A nanobody against a tyrosine phosphatase domain protein, mutation by mutation

The target is a tyrosine specific protein phosphatase domain-containing protein from the FCB group of bacteria, and the binder is a nanobody.

Target sequence: MQWWIDKPRLMGSHNPEQWELGIKNLSTIVSLIDPSEQRLRYNPAIPGVKWVEIPVRDYDAPSLEKLLRFVRLVENSTGTVLVHCEGGNGRTGTFGAAWLMRDGDTSATAAIEKLREVNPHAVETDEQKVVLIRFEKKLRDSR

Starting design: DVQLVESGGGLVQPGGSLRLSCAASESVDIDIGSAWYRQGPGEQRELVAVIGNTGTTIYADSVKGRFTISRDNAKNMVYLLMSNLRPEDTAVYYCNRMGVNPWGQGTQVTVSS

Positions are numbered sequentially along each chain, without an antibody numbering scheme. All structures and outcomes here are computed, and none has been confirmed by experiment.

The starting design lies along a target strand, K50 to E53, and the loops beside it. In the binder's CDR1, I32 rests against target K50 and V52, while G33 makes a backbone hydrogen bond with target W51. In CDR2, N53, T54 and T56 hydrogen-bond to target E53, V50 and T56 lean on target W51, and I58 meets target P44. CDR3 residues M98 and V100 cover target A45, G48, K50 and W51, and framework L47 also touches target A45. This design begins as the current lead, the best so far, on which each trial is built.

Trial 1 changes D to N at position 31 and T to S at position 56. Put simply, the pair is predicted to make the binder stick less tightly. Binder residue 31 only grazes the target in either form. Serine 56 keeps the hydrogen bond to target E53 but, lacking threonine's methyl group, loses the packing against target W51. CDR3 also slips off target G48, so the cost may be shared.

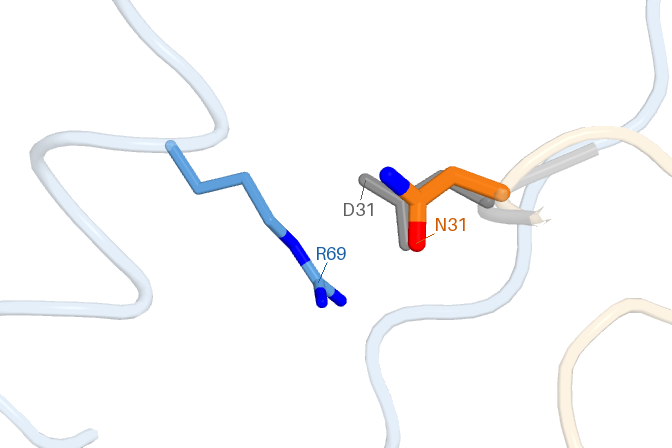
D to N at position 31 near target R69, with the old side chain gray, the new one orange and target residues blue. Only one of the repeated predictions is pictured each time, with dashes for its possible hydrogen bonds; a bond that most other predictions lack is treated as absent in the text.

Trial 2 changes G to D at position 55 and I to L at position 58. According to the prediction, the binder becomes far worse at holding the target. Leucine 58 only brushes target P44, where isoleucine sat firmly, and CDR3 again leaves target G48. Aspartate 55 finds no steady partner. An acid so near target E53 may be repelled, though neither mutation is tested alone.

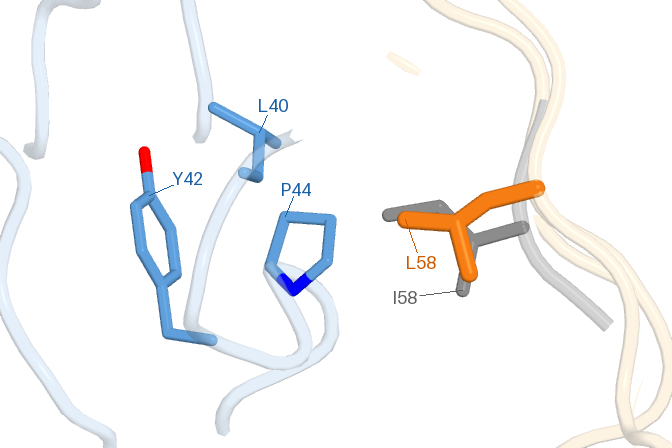
I to L at position 58, with target L40, Y42 and P44.

Trial 3 changes G to D at position 33 and V to S at position 100. In this variant, predicted recognition of the target is much poorer, and no reliable binding arrangement emerges. Binder G33 holds its backbone against target W51, where a side chain may not fit. Serine also offers less nonpolar surface than valine to target G48 and K50.

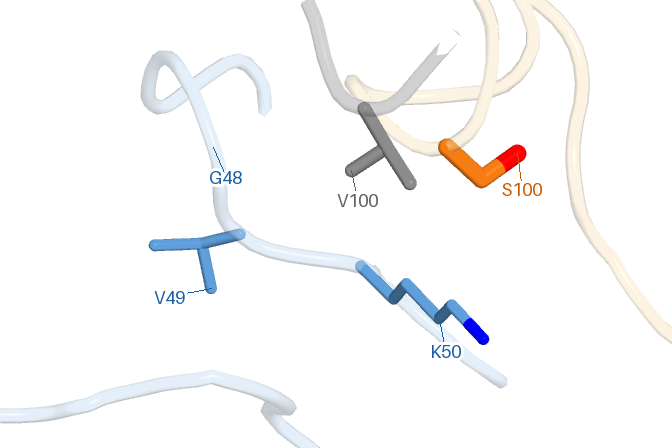
V to S at position 100, with target G48, V49 and K50.

Trial 4 changes T to S at position 56 and M to G at position 98. Predicted binding strength seems lower than for the current lead. Serine 56 again keeps its bond to target E53 and gives up target W51. Glycine 98 loses methionine's packing on target A45 and W51, along with the backbone bond to target G48. Binder V50 picks up target A45, apparently without making up the difference.

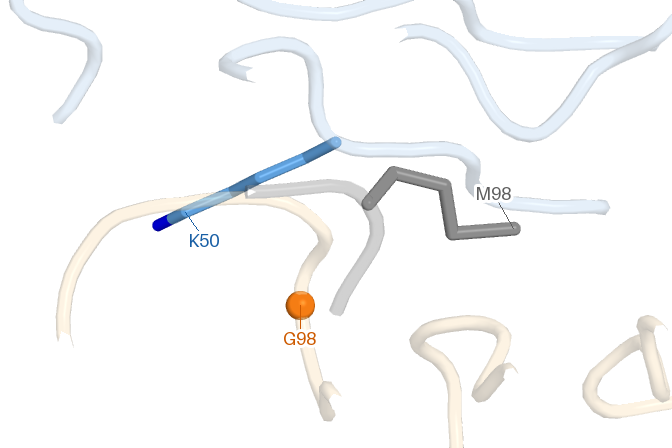
M to G at position 98 beside target K50, with the old binder laid onto the new pose.

Trial 5 changes D to N at position 31, I to A at position 32 and M to G at position 98. Following these mutations, the target is expected to be bound better, and the variant becomes the current lead. Asparagine 31 stays peripheral, alanine 32 keeps target K50 but releases V52, and glycine 98 sheds methionine's contacts. The gains lie elsewhere: binder D29 forms a salt bridge with target K50, and framework Y37 rests on target A45 and hydrogen-bonds to its backbone.

Smaller side chains may let the binder settle differently. The mutations at 31 and 98 each appeared in a losing trial alongside serine 56, so context seems to matter, and no single change earns the credit.

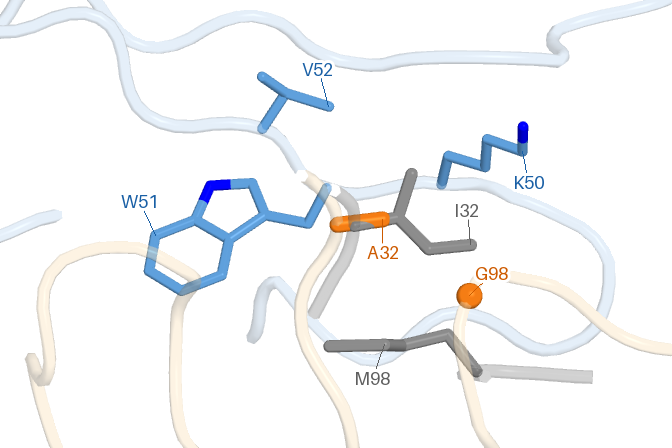
M to G at position 98 and I to A at position 32, with target K50, W51 and V52 and the old binder laid onto the new pose.

Trial 6 changes A to G at position 32 and T to S at positions 54 and 56. With these mutations, predicted affinity falls sharply, and the binder has no dependable placement. Each removes a methyl group from a residue that packs against the target: 32 against K50, 54 against E53 and P55, and 56 against W51. Keeping the hydroxyls is apparently not enough.

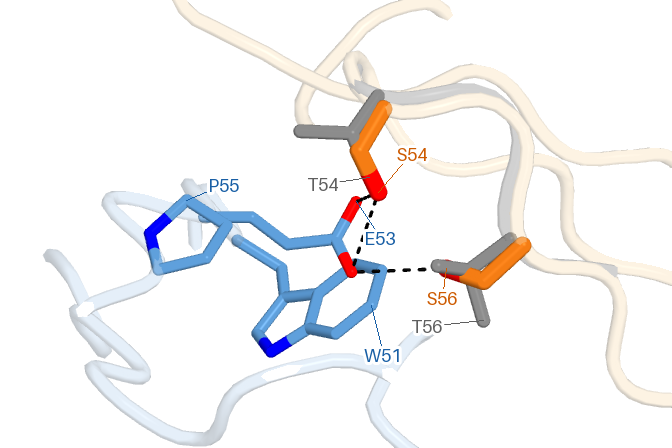
T to S at positions 54 and 56, with target W51, E53 and P55.

Trial 7 changes N to Y at position 31, T to L at position 54 and G to Y at position 99. In short, the binder is predicted to stick far less tightly, with no credible docking. Leucine cannot supply threonine's side-chain hydrogen bond to target E53. The tyrosines replace small residues that skim the target and may crowd it.

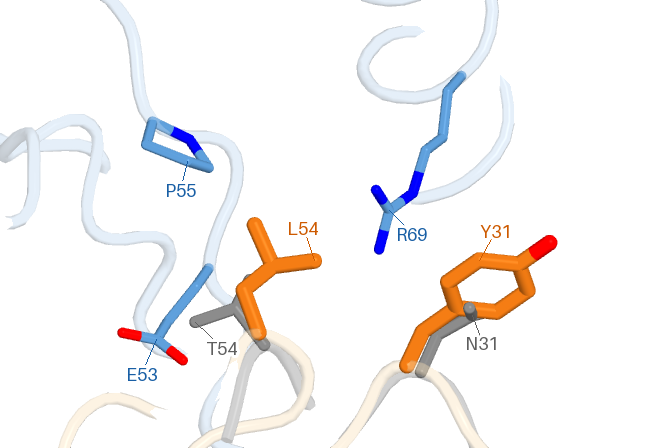
T to L at position 54 and N to Y at position 31, with target E53, P55 and R69.

Trial 8 changes N to T at position 53, T to I at position 54 and T to S at position 56. The prediction makes this binder much worse at holding the target, and its position is unresolved. All three original residues bond to target E53. Isoleucine keeps threonine's branched shape without its hydroxyl, and threonine is shorter than asparagine, so the polar network probably suffers.

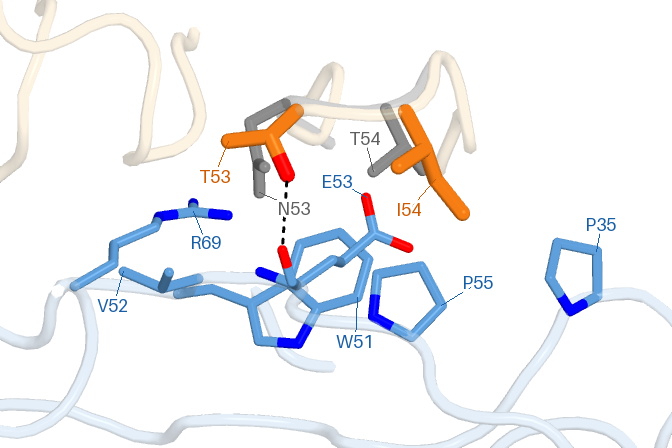
N to T at position 53 and T to I at position 54, with target residues including W51, E53 and P55.

Trial 9 changes N to S at position 53 and G to N at position 98. Modelled recognition of the target is far poorer, without a trustworthy complex. Binder N53 bonds to the backbone of target E53, which a shorter serine may struggle to reach from the same place. Asparagine 98 also adds polar bulk near target K50.

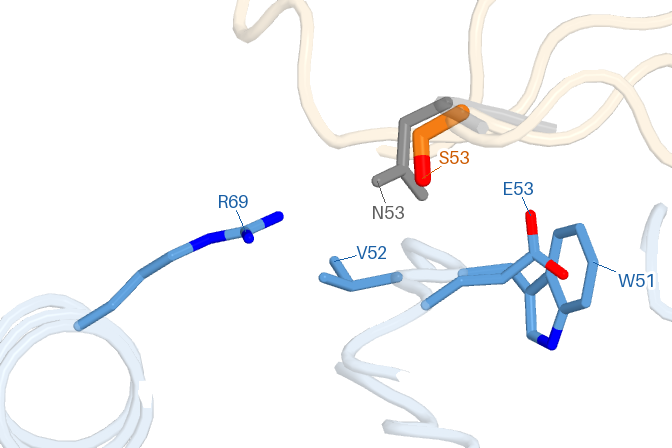
N to S at position 53, with target W51, V52, E53 and R69.

Trial 10 changes G to R at position 52, T to V at position 56 and G to V at position 98. Computed binding strength is far below that of the current lead, and the pose is uncertain. Valine 56 mimics threonine's shape but cannot hydrogen-bond to target E53. Arginine could in principle pair with that glutamate, but binder G52 lies close to target W51 and E53, probably with too little room. Valine 98 adds bulk as well.

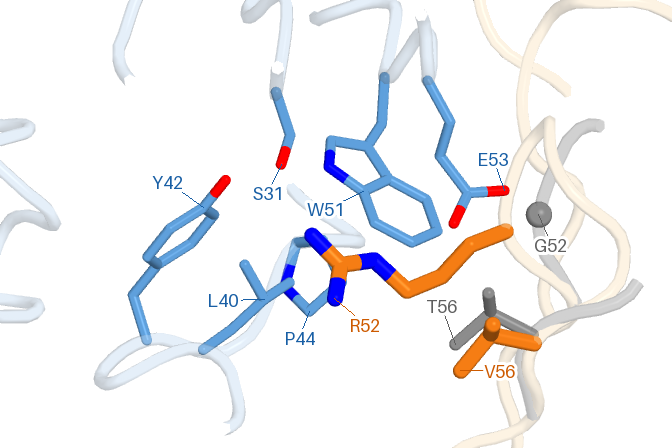
G to R at position 52 and T to V at position 56, laid onto the earlier pose, with target residues including P44, W51 and E53.

Trial 11 changes V to A at position 50 and I to L at position 58. After these mutations, the target is predicted to be bound better, and this variant takes over as the current lead. Valine 50 lay against target P44 and W51, whereas alanine makes only light contact. Leucine 58 keeps target P44 and now reaches W51, and binder G99 gains a backbone hydrogen bond to target G48. Leucine did not reach target W51 in trial 2, which suggests that trimming position 50 makes room for it, although the backgrounds differ in other ways too.

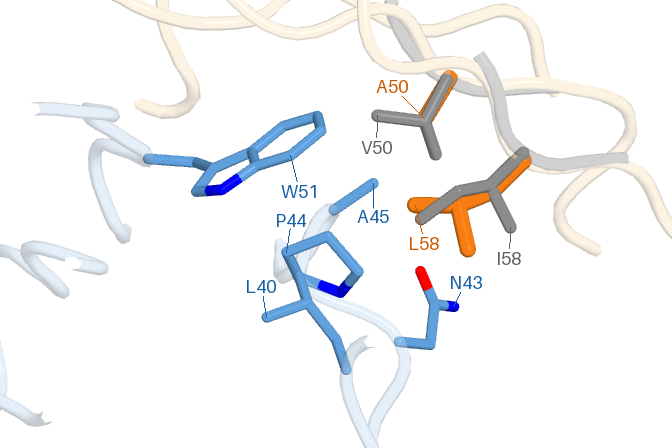
V to A at position 50 and I to L at position 58, with target residues including P44, A45 and W51.

Trial 12 changes D to N at position 29 and G to F at position 99. Predicted affinity drops steeply, and no convincing pose remains. Asparagine lacks the charge for the salt bridge to target K50, while phenylalanine puts a large ring where the binder's backbone meets target G48. Either could be responsible.

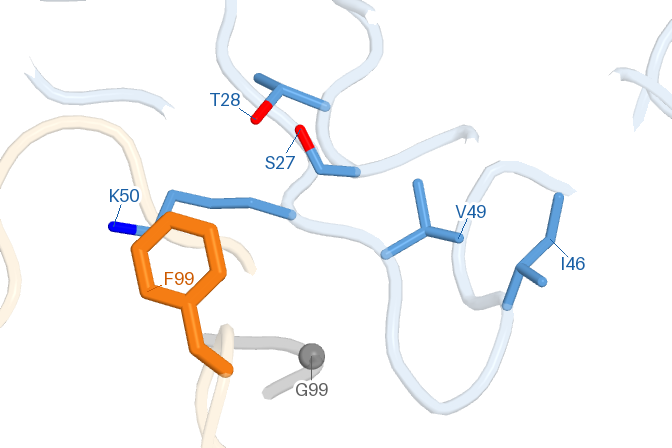
G to F at position 99, laid onto the earlier pose, with target residues including I46, V49 and K50.

Trial 13 changes A to G at position 32, A to V at position 50 and N to S at position 53. Put simply, the binder is expected to stick much less tightly, and it cannot be placed with confidence. Glycine removes the side chain touching target K50, and serine shortens a partner of target E53. Valine 50 was tolerated earlier, but may now compete for space with leucine 58.

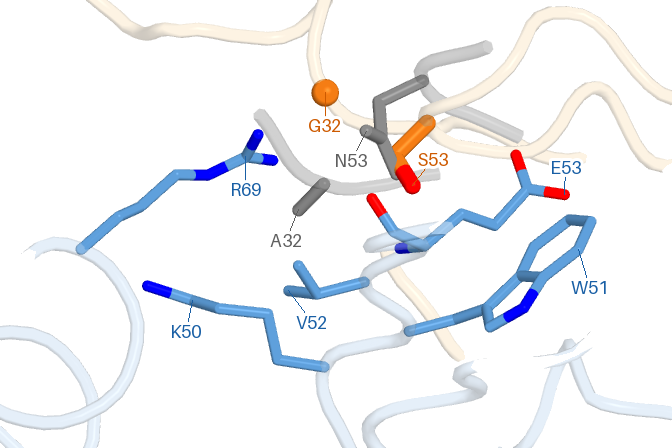
N to S at position 53 and A to G at position 32, laid onto the earlier pose, with target residues including K50 and E53.

Trial 14 changes G to K at position 33 and G to Y at position 98. According to the prediction, the binder is far worse at holding the target, with no settled arrangement. Both glycines lie near target K50 and W51, so crowding is plausible. Position 33 has now fared badly with either charge, hinting at a problem of size, though always alongside another mutation.

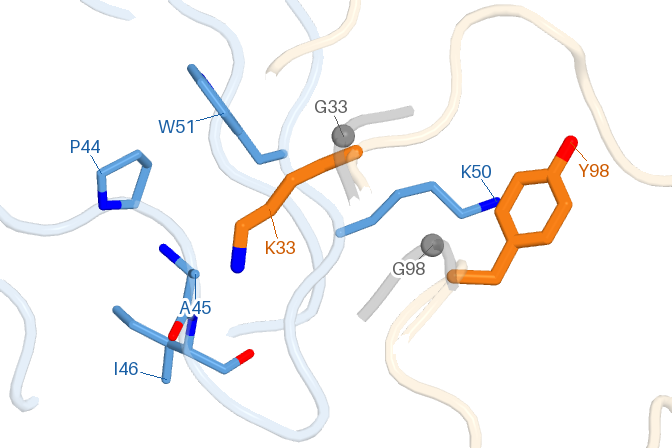
G to Y at position 98 and G to K at position 33, laid onto the earlier pose, with target residues including A45, K50 and W51.

Trial 15 changes G to P at position 52, N to S at position 53 and T to S at position 54. In this variant, predicted recognition is poorer, and the binder adopts a different pose. Proline 52 rests on target W51, and serine 53 still bonds to target E53 while touching target P35. Serine 54, however, loses threonine's hold on target E53 and P55, which the new contacts apparently do not repay.

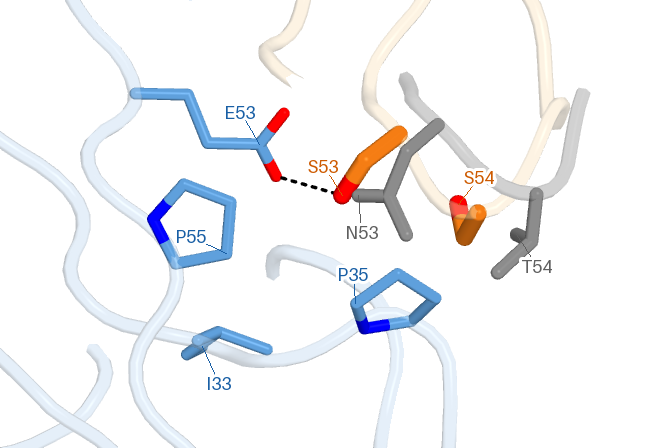
N to S at position 53 and T to S at position 54, with target I33, P35, E53 and P55 and the old binder laid onto the new pose.

The best design overall comes from trial 11 and has a confidently predicted interface. It carries N31, A32, A50, L58 and G98 in place of the starting residues.

Final design: DVQLVESGGGLVQPGGSLRLSCAASESVDINAGSAWYRQGPGEQRELVAAIGNTGTTLYADSVKGRFTISRDNAKNMVYLLMSNLRPEDTAVYYCNRGGVNPWGQGTQVTVSS

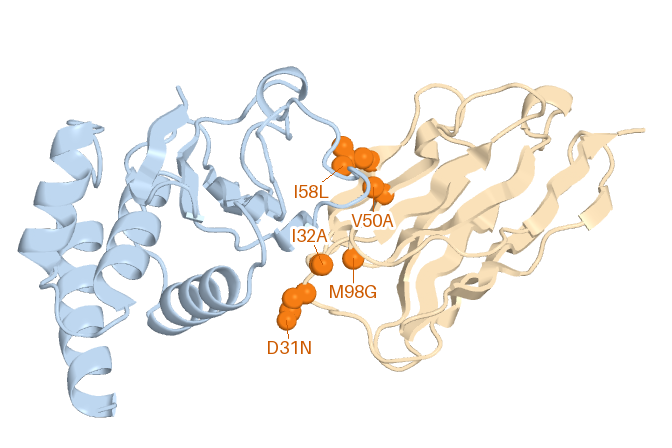
The whole final complex, with the target pale blue, the binder pale orange and side chains that differ from the start as orange spheres.

The predictions favor a binder that lies close along the target's K50 to E53 strand. Target E53 is best served by binder N53, T54 and T56, with the threonines supplying both hydrogen bonds and packing. Target K50 suits an acid at binder position 29 and a small nonpolar residue at 32. Target P44 and W51 suit leucine at 58 paired with alanine at 50, while framework Y37, L47 and W103 cover the target loop from N43 to P47.

The predictions also favor glycine at binder positions 33 and 99, whose backbones bond to target W51 and G48, and at 52 and 98 nearby. They argue against adding bulk at those glycines, placing an acid at 55, or replacing the threonines with serine or purely nonpolar residues. Because every trial combines mutations, these preferences are inferences about residues working together.